Researcher: The target is a DUF1330 domain-containing protein, and the binder is a nanobody (VHH).

Target sequence: MSAYVVFTRESTSDAEQMAQYAEKAPLAREGRDLTPLAFYGKFEVLEGSDIEGAVILRFPDMAAAREWYNSPEYQDALQHRLKGANYRVFIIEGLKETV

Starting nanobody: QVQLVETGGGLVQAGGSLRLSCVASGGTIDTYYVGWFRQAPGKERDFVAGIDYNGALTYYQDSVKGRFTISRDNAKNTVYLQMNSLKPEDTAVYYCKARDSFVTKGRKSEAVWGRGTLVTVSS

The predicted pose of the binder on its target:
């Protein structure tokens, strides 16, 4: 079953840190079997607090998503994101396509 | 391979304005994150401004916020840095740097740098 990593960017406190995250995060995606489904596209908040943007990445399974998140490349980029912005980030398993 | 050329540098009086262009060739940059960096003599390259592939998010060093504006025109394969209210401390060689935001399986994620354009702000 596919897995999806969903990011919402709630607020930004340090734009220089977020620029470093933007520079480094692609390095963590290099060579991985993942598909960006939404990447800071147009959005509309229907309920709840405002956001600055959202990302959805699809992975082949939960294990692949965890491996990417825990990779040295992503963890290096992540330190900048943690310093620069408030996000909510979670992995969700997709629906089973076969019976 | 994408290549970048910066234009628009020059000599300007303090308080003046310049517009830098980062023109891409050899491929499109409409999936690329693009940043402007600057290097004063004897200093390391410092981040100035950045823009996401679709222009939805922009990033600025604190010292340029409100004075500089980054923008992009993907139809012209170009990223701009509008620099207003220039100060002598803005004197530097300005470089654009681009990296494909969507590099995944089977590709290396390597940055492309321009050769730089000199901006001199006199007092």
């Amino acid at each position: 079953m596919s897995a999806y990593v969903v990011f919402t960017r709630e607020s930004t406190s340090d734009a220089e840190q977020m620029a470093q995250y933007a520079e480094k995060a692609p390095l963590a995606r290099e060579g991985r079997d993942l598909t960006p489904l939404a990447f800071y596209g147009k959005f509309e908040v229907l309920e709840g607090s405002d956001i600055e943007g959202a990302v959805i990445l699809r992975f082949p399974d939960m294990a692949a998503a965890r491996e990417w998140y825990n990779s040295p490349e992503y963890q290096d980029a992540l330190q900048h994101r943690l310093k620069g912005a408030n996000y909510r980030v979670f992995i969700i398993e997709g629906l089973k396509e076969t019976v | 391979q994408v290549q970048l050329v910066e234009t628009g540098g020059g000599l300007v009086q303090a308080g003046g304005s310049l517009r830098l262009s980062c023109v891409a060739s050899g491929g499109t940059i409409d999936t690329y994150y693009v940043g402007w960096f600057r290097q004063a003599p004897g200093k390391e390259r410092d981040f100035v401004a950045g823009i996401d592939y679709n222009g939805a998010l922009t990033y600025y060093q604190d010292s340029v916020k409100g004075r500089f504006t980054i923008s992009r025109d993907n139809a012209k394969n170009t990223v701009y840095l509008q620099m207003n209210s220039l100060k002598p401390e803005d004197t530097a060689v300005y470089y654009c740097k681009a990296r494909d935001s969507f590099v995944t399986k089977g590709r290396k994620s390597e940055a492309v740098w321009g050769r730089g354009t000199l901006v001199t702000v006199s007092s």

Where do they meet?

Modeller: The site spans a helical stretch of the target, the loop after it, and nearby strands with an adjoining loop. Every structure here is computed, so the binding outcomes are predictions rather than measurements.

Numbering runs sequentially along each chain, not by an antibody scheme. Of the nanobody's three binding loops, CDR1 faces the target's helical Ala22 and Glu23, CDR2 lies by target Arg9, Phe39 and Tyr40, and CDR3 reaches from target Glu23 round to Phe39. Each mutant is compared with its parent, the best design so far.

Researcher: What does Tyr33→Phe/Gly106→Asp do? In CDR1, Tyr33 rests against target Ala22 and Glu23, while Gly106 in CDR3 only grazes target Gly31.

Modeller: Predicted binding is improved, and this mutant becomes the parent. Phe33 keeps both contacts and adds target Ala19, whereas Asp106 finds no lasting partner. A backbone hydrogen bond with target Gly31 shifts from binder Thr104 to Lys105. Dropping the hydroxyl may suit the nonpolar alanines of the helix, but neither mutation can be credited alone.

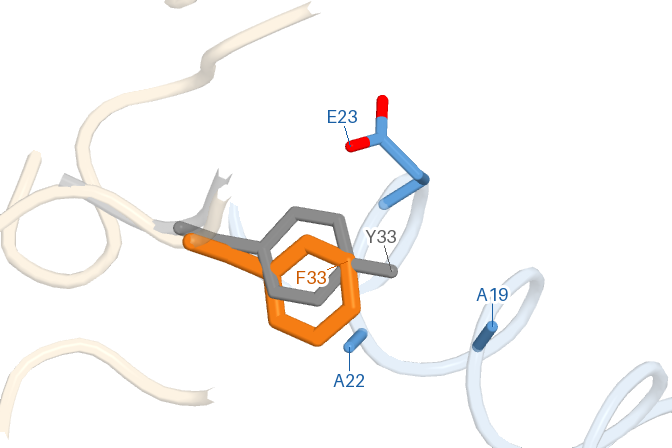
Tyr33→Phe beside target Ala19, Ala22 and Glu23, with the old side chain gray, the new one orange and target residues blue. Here and below, any dashes link polar atoms that lie close in one sampled model; the text goes by what most predictions agree on, which may be fewer bonds.

Researcher: And Asn54→Trp? This CDR2 asparagine hydrogen-bonds to the backbone of target Tyr40.

Modeller: It is predicted to diminish binding greatly, so the parent stays. Tryptophan lies against target Tyr40, but the hydrogen bond is gone. Contact with a large ring apparently cannot replace a short, well-aimed polar interaction.

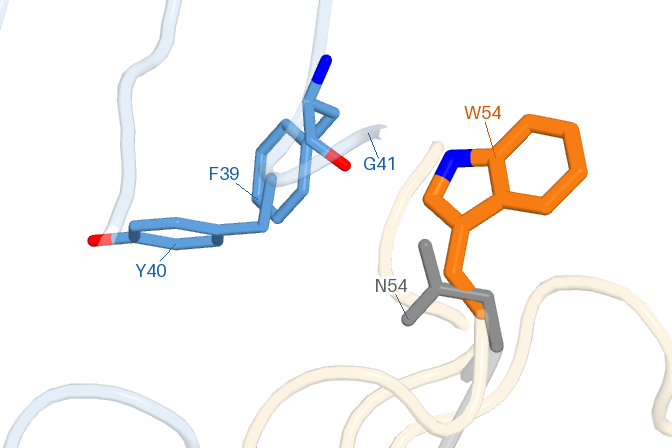
Asn54→Trp with target Phe39, Tyr40 and Gly41.

Researcher: What about Phe102→Gly/Ser109→Arg in CDR3? Phe102 sits against target Pro36 and Phe39. Ser109 touches target Pro26 and Glu30, and its backbone hydrogen-bonds to that glutamate.

Modeller: Predicted binding is sharply reduced, and neither mutation is kept. Gly102 hardly reaches the target, and Arg109 trades the hydrogen bond for a salt bridge with Glu30. Binder Arg107 also pairs with Glu30 and binder Val103 meets target Phe39, but other CDR3 contacts with target Pro26, Gly31 and Leu34 disappear. The new charge pairs probably cannot offset a missing ring and a rearranged loop.

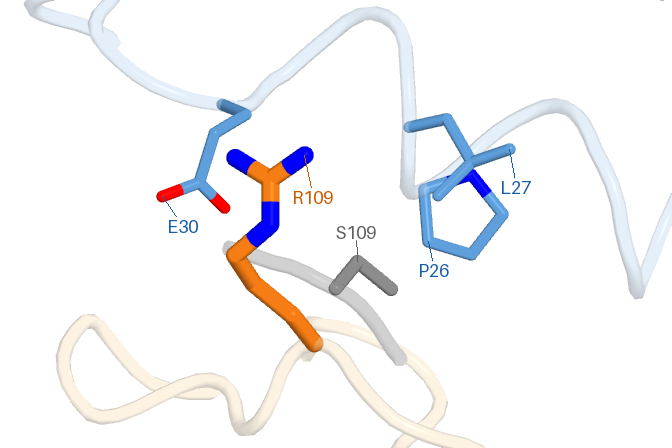
Ser109→Arg with target Pro26, Leu27 and Glu30.

Researcher: How does Asp52→Met/Leu57→Ile fare in CDR2? Asp52 just brushes target Tyr40, and Leu57 contacts target Arg9 and Tyr40.

Modeller: The pair is predicted to boost binding and is carried forward. Met52 settles against target Tyr40, while Ile57 retains both of leucine's partners. A flexible nonpolar chain plausibly suits that ring better than a carboxylate, which is costly to remove from water, though the isoleucine may also contribute.

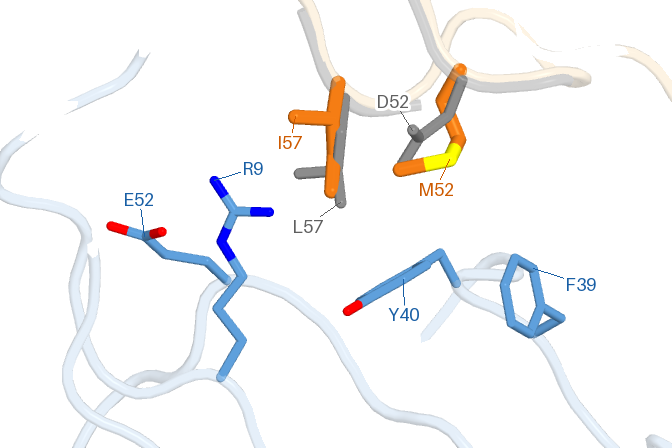
Asp52→Met/Leu57→Ile with target Arg9, Phe39, Tyr40 and Glu52.

Researcher: Binder Ile57 now lies against target Arg9 and Tyr40. What happens with Ile57→Asp?

Modeller: Predicted binding is greatly reduced, so isoleucine remains. Aspartate forms a salt bridge with target Arg9 but loses Tyr40. This suggests that nonpolar packing is worth more here than a complementary charge.

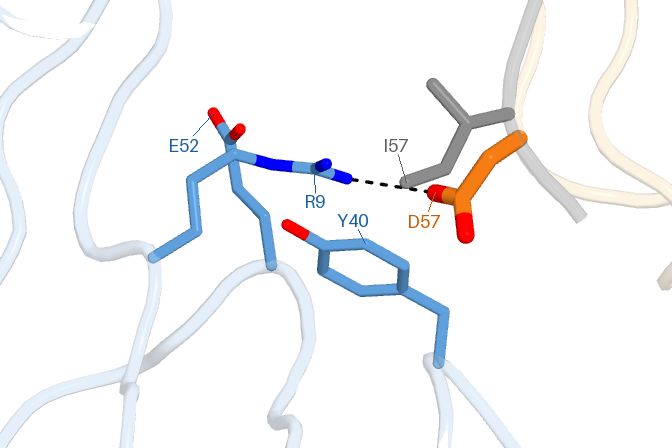
Ile57→Asp with target Arg9, Tyr40 and Glu52.

Researcher: What does Asn54→Trp do in the current parent, where the asparagine still bonds to the backbone of target Tyr40?

Modeller: Again it is predicted to diminish binding severely, and it is dropped. This time tryptophan makes no stable contact with the target. The lost hydrogen bond is common to both cases, making it the likely cause.

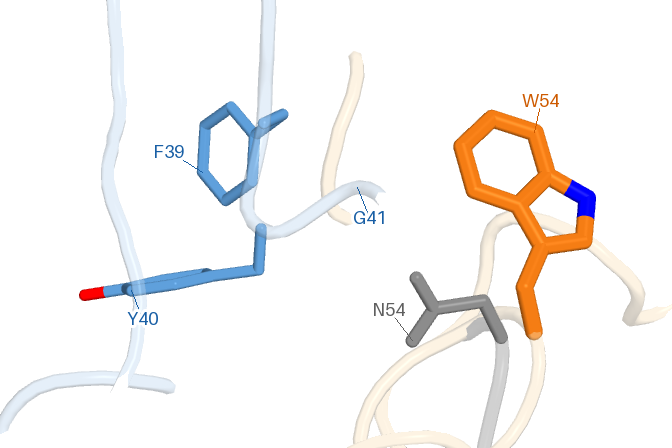
Asn54→Trp near target Phe39, Tyr40 and Gly41.

Researcher: Consider Tyr53→Asn/Phe102→Leu. Binder Tyr53 leans on target Phe39 and hydrogen-bonds to its backbone, while binder Phe102 covers target Pro36 and Phe39.

Modeller: Predicted binding is reduced, and the parent stands. Asn53 loses the hydrogen bond and scarcely meets Phe39. Leu102 keeps both partners, and binder Met52 and Ser101 gain contact with Phe39. This strand surface may prefer broad aromatic side chains, but the two effects cannot be separated.

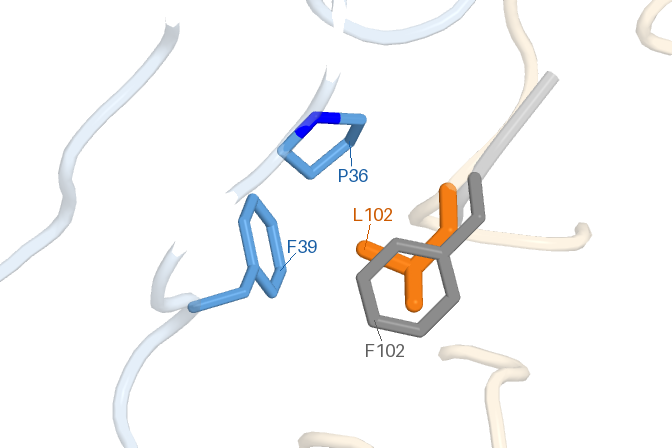
Phe102→Leu with target Pro36 and Phe39.

Researcher: And Lys105→Asn in CDR3? The lysine makes backbone-to-backbone hydrogen bonds with target Gly31 and Arg32, and touches target Asp33.

Modeller: That is predicted to diminish binding, so lysine is retained. Both backbone bonds survive, but the contact with target Asp33 goes. A long, positive side chain probably serves this acidic neighbor better than a short, neutral one.

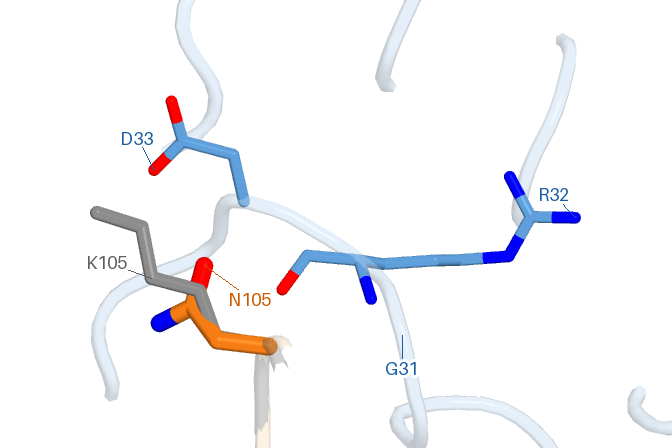
Lys105→Asn with target Gly31, Arg32 and Asp33.

Researcher: What about Ala56→Leu? This CDR2 alanine makes only glancing contact with target Tyr40.

Modeller: Predicted binding is improved, giving a new parent. Leucine reaches the target's loop residues Gly41 and Lys42, and binder Thr104 regains its backbone bond with target Gly31. The longer side chain likely covers surface beyond alanine's reach. Glycine leaves its backbone accessible, and lysine has a hydrocarbon stem, so both can accommodate a nonpolar neighbor.

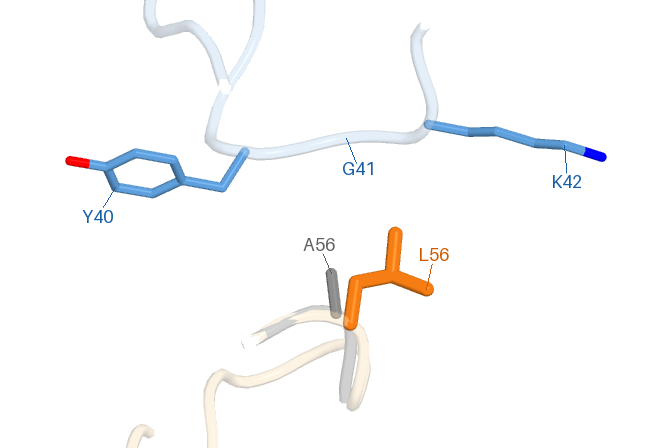
Ala56→Leu with target Tyr40, Gly41 and Lys42.

Researcher: How about Arg99→Lys/Phe102→Trp? Binder Arg99 forms a salt bridge with target Glu23, hydrogen-bonds to its backbone and touches target Pro26. Binder Phe102 contacts target Pro36 and Phe39.

Modeller: Predicted binding is strongly reduced, and both are discarded. Lys99 still touches Glu23 but loses both polar interactions and Pro26. Trp102 holds only Phe39, which binder Met52 now meets too. Each swap preserves chemical class, so exact shape seems to matter at one or both positions. Arginine's forked tip, for instance, can bridge partners that lysine's single amine cannot.

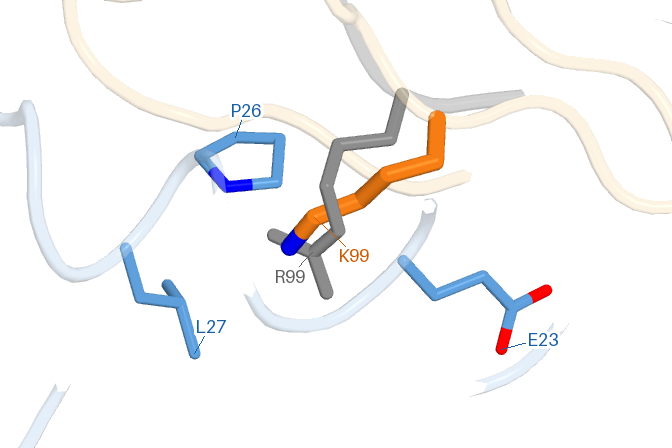
Arg99→Lys with target Glu23, Pro26 and Leu27.

Researcher: What comes of Asn54→Val/Ser109→Leu? Binder Asn54 bonds to the backbone of target Tyr40. Binder Ser109 sits among target Pro26, Leu27 and Glu30, with its backbone bonded to Glu30.

Modeller: The mutant is predicted to diminish binding greatly and is set aside. Its placement on the target is too uncertain for contacts to explain the result. Valine's side chain cannot hydrogen-bond, and leucine might crowd the helix, but that is chemical inference only.

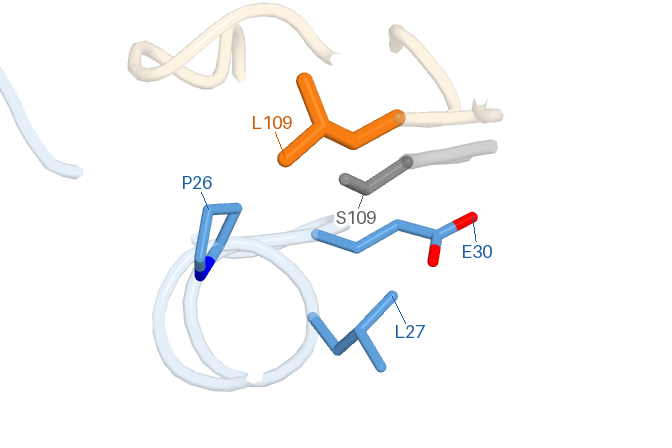
Ser109→Leu with target Pro26, Leu27 and Glu30.

Researcher: And Phe33→Tyr/Asn54→Tyr? Binder Phe33 lies over target Ala19, Ala22 and Glu23, and Asn54 has its bond to target Tyr40.

Modeller: Predicted binding is reduced by a wide margin, leaving the parent in place. Tyr33 gives up Ala19, and Tyr54 has no steady partner. Binder Met52 gains target Phe39, but CDR3 loses contacts with target Gly31 and Arg32. The result fits the earlier cost of replacing Asn54, though the restored hydroxyl at binder position 33 may add to it.

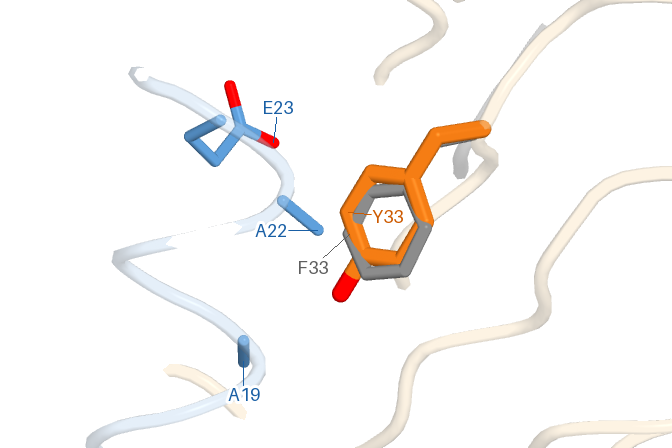
Phe33→Tyr with target Ala19, Ala22 and Glu23.

Researcher: What does Phe33→Ile/Ile57→Tyr do? Binder Phe33 has those same helix contacts, and Ile57 touches target Arg9 and Tyr40.

Modeller: It is predicted to diminish binding sharply, so neither is adopted. Ile33 merely skims target Ala22, and binder Tyr59 loses target Ala19. Tyr57 keeps its predecessor's partners, adds target Glu52 and Gly53, and hydrogen-bonds to the Glu52 backbone. Poorer coverage of the helix may outweigh those gains, or tyrosine may carry a cost of its own.

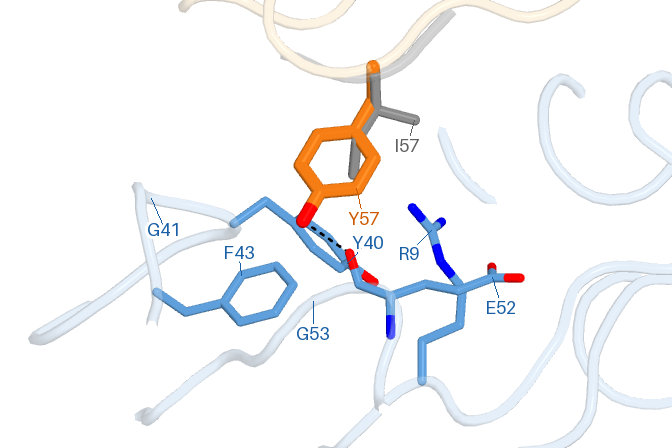
Ile57→Tyr with target residues including Arg9, Tyr40, Glu52 and Gly53.

Researcher: What about Asn54→Glu, exchanging the amide bonded to target Tyr40 for a carboxylate?

Modeller: Predicted binding is greatly reduced, and asparagine stays. Glutamate only brushes target Phe39, Tyr40 and Gly41, while CDR3 loses contacts with target Gly31, Arg32 and Pro36. Polarity alone appears insufficient: glutamate is longer and, when charged, cannot donate a side-chain hydrogen bond.

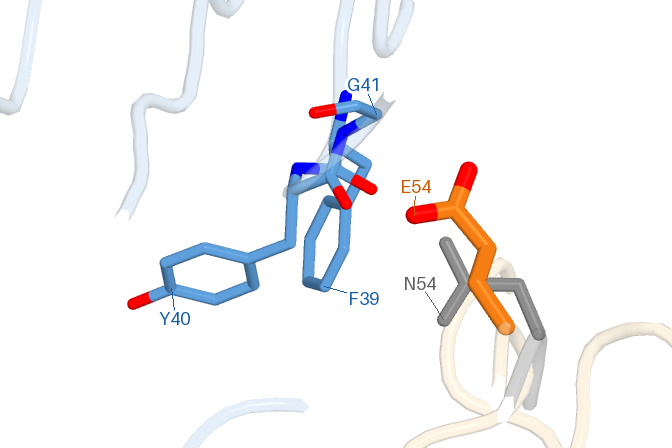
Asn54→Glu with target Phe39, Tyr40 and Gly41.

Researcher: How does Asn54→Lys/Arg99→Trp fare? Binder Asn54 bonds to target Tyr40, while Arg99 touches target Pro26 and holds Glu23 through a salt bridge and a hydrogen bond.

Modeller: The pair is predicted to diminish binding severely and is not kept. Lys54 finds no consistent contact, and Trp99 rests on Glu23 without either polar interaction. Nearby, binder Phe47 gains target Ala15, binder Tyr59 exchanges packing with target Ala19 for Arg9, and binder Lys97 no longer packs against Glu23. Losing polar anchors in two loops is a plausible explanation.

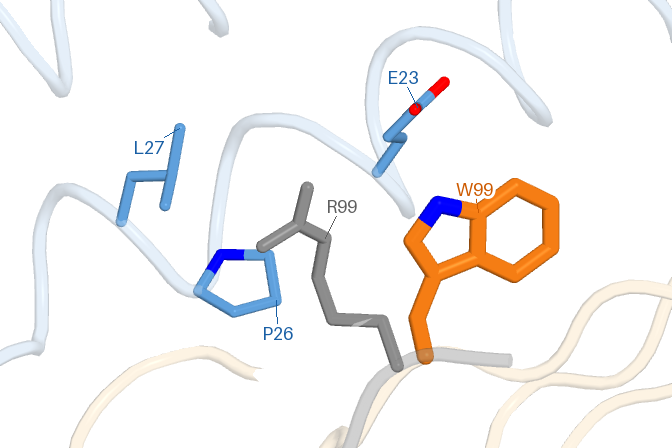
Arg99→Trp with target Glu23, Pro26 and Leu27.

Researcher: And Leu56→Val/Lys108→Arg? Binder Leu56 contacts target Gly41 and Lys42, while Lys108 in CDR3 hardly meets target Glu30.

Modeller: Predicted binding is strongly reduced, so the parent holds. Val56 loses both loop contacts and just grazes target Tyr40, much as alanine does. Arg108 lies against Glu30. Valine is probably too short, though the arginine could share responsibility for so large a drop.

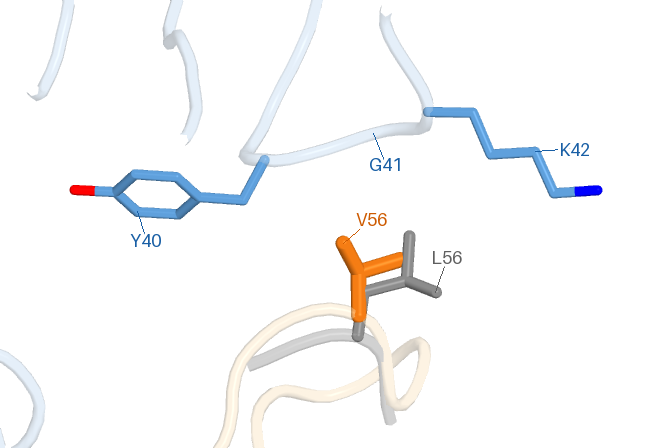
Leu56→Val with target Tyr40, Gly41 and Lys42.

Researcher: What about Leu56→Glu, replacing the same leucine beside target Gly41 and Lys42?

Modeller: Predicted binding is reduced, and leucine is kept. Glutamate touches Lys42 without forming a salt bridge and loses Gly41. CDR3 also sheds contacts with target Glu30, Gly31 and Arg32. The position seems to favor nonpolar bulk as well as reach, despite the nearby positive charge.

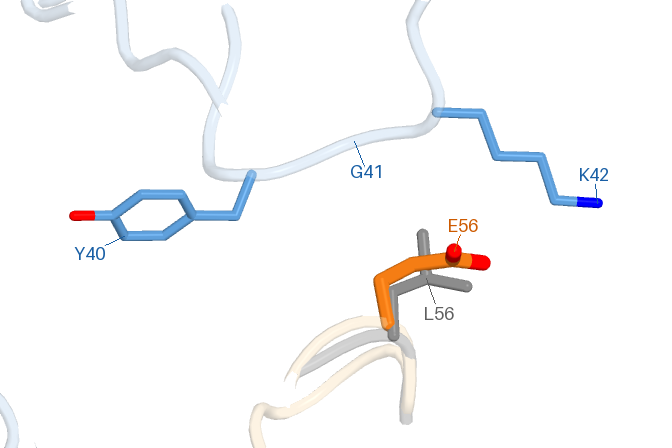
Leu56→Glu with target Tyr40, Gly41 and Lys42.

Researcher: Which design is best overall?

Modeller: The one carrying Tyr33→Phe/Asp52→Met/Ala56→Leu/Leu57→Ile/Gly106→Asp. Its predicted binding is greatly improved over the starting nanobody, and its interface is modelled with confidence.

Final sequence: QVQLVETGGGLVQAGGSLRLSCVASGGTIDTYFVGWFRQAPGKERDFVAGIMYNGLITYYQDSVKGRFTISRDNAKNTVYLQMNSLKPEDTAVYYCKARDSFVTKDRKSEAVWGRGTLVTVSS

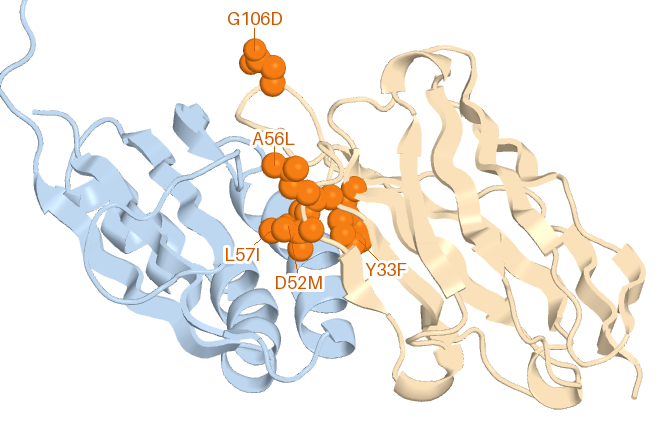
The whole final complex, with the target pale blue, the binder pale orange and side chains that differ from the start as orange spheres.

Researcher: What does this target want from a binder?

Modeller: The predictions favor nonpolar packing around precisely placed polar anchors. In CDR2, that means Met52 and Ile57 against target Tyr40, and Leu56 reaching target Gly41 and Lys42. The clearest anchor is binder Asn54, whose small amide bonds to the Tyr40 backbone. Every mutant replacing it has greatly reduced predicted binding.

They also favor aromatic rings, with binder Phe33 over the target's helical alanines and binder Tyr53 and Phe102 around target Phe39. In CDR3, they favor Arg99 holding target Glu23 and a small Ser109 beside target Glu30, though the evidence for these and the rings comes from paired mutations. A single mutation supports the long, positive binder Lys105, which forms a salt bridge with target Asp33 in the final model. Binder Phe47, Tyr59 and Lys97 also contact the helix, but their alternatives are untested.

The predictions argue against acidic side chains at binder positions 54, 56 and 57, against shrinking the side chains that cover nonpolar surface, and against giving up close packing or a hydrogen bond for a new salt bridge.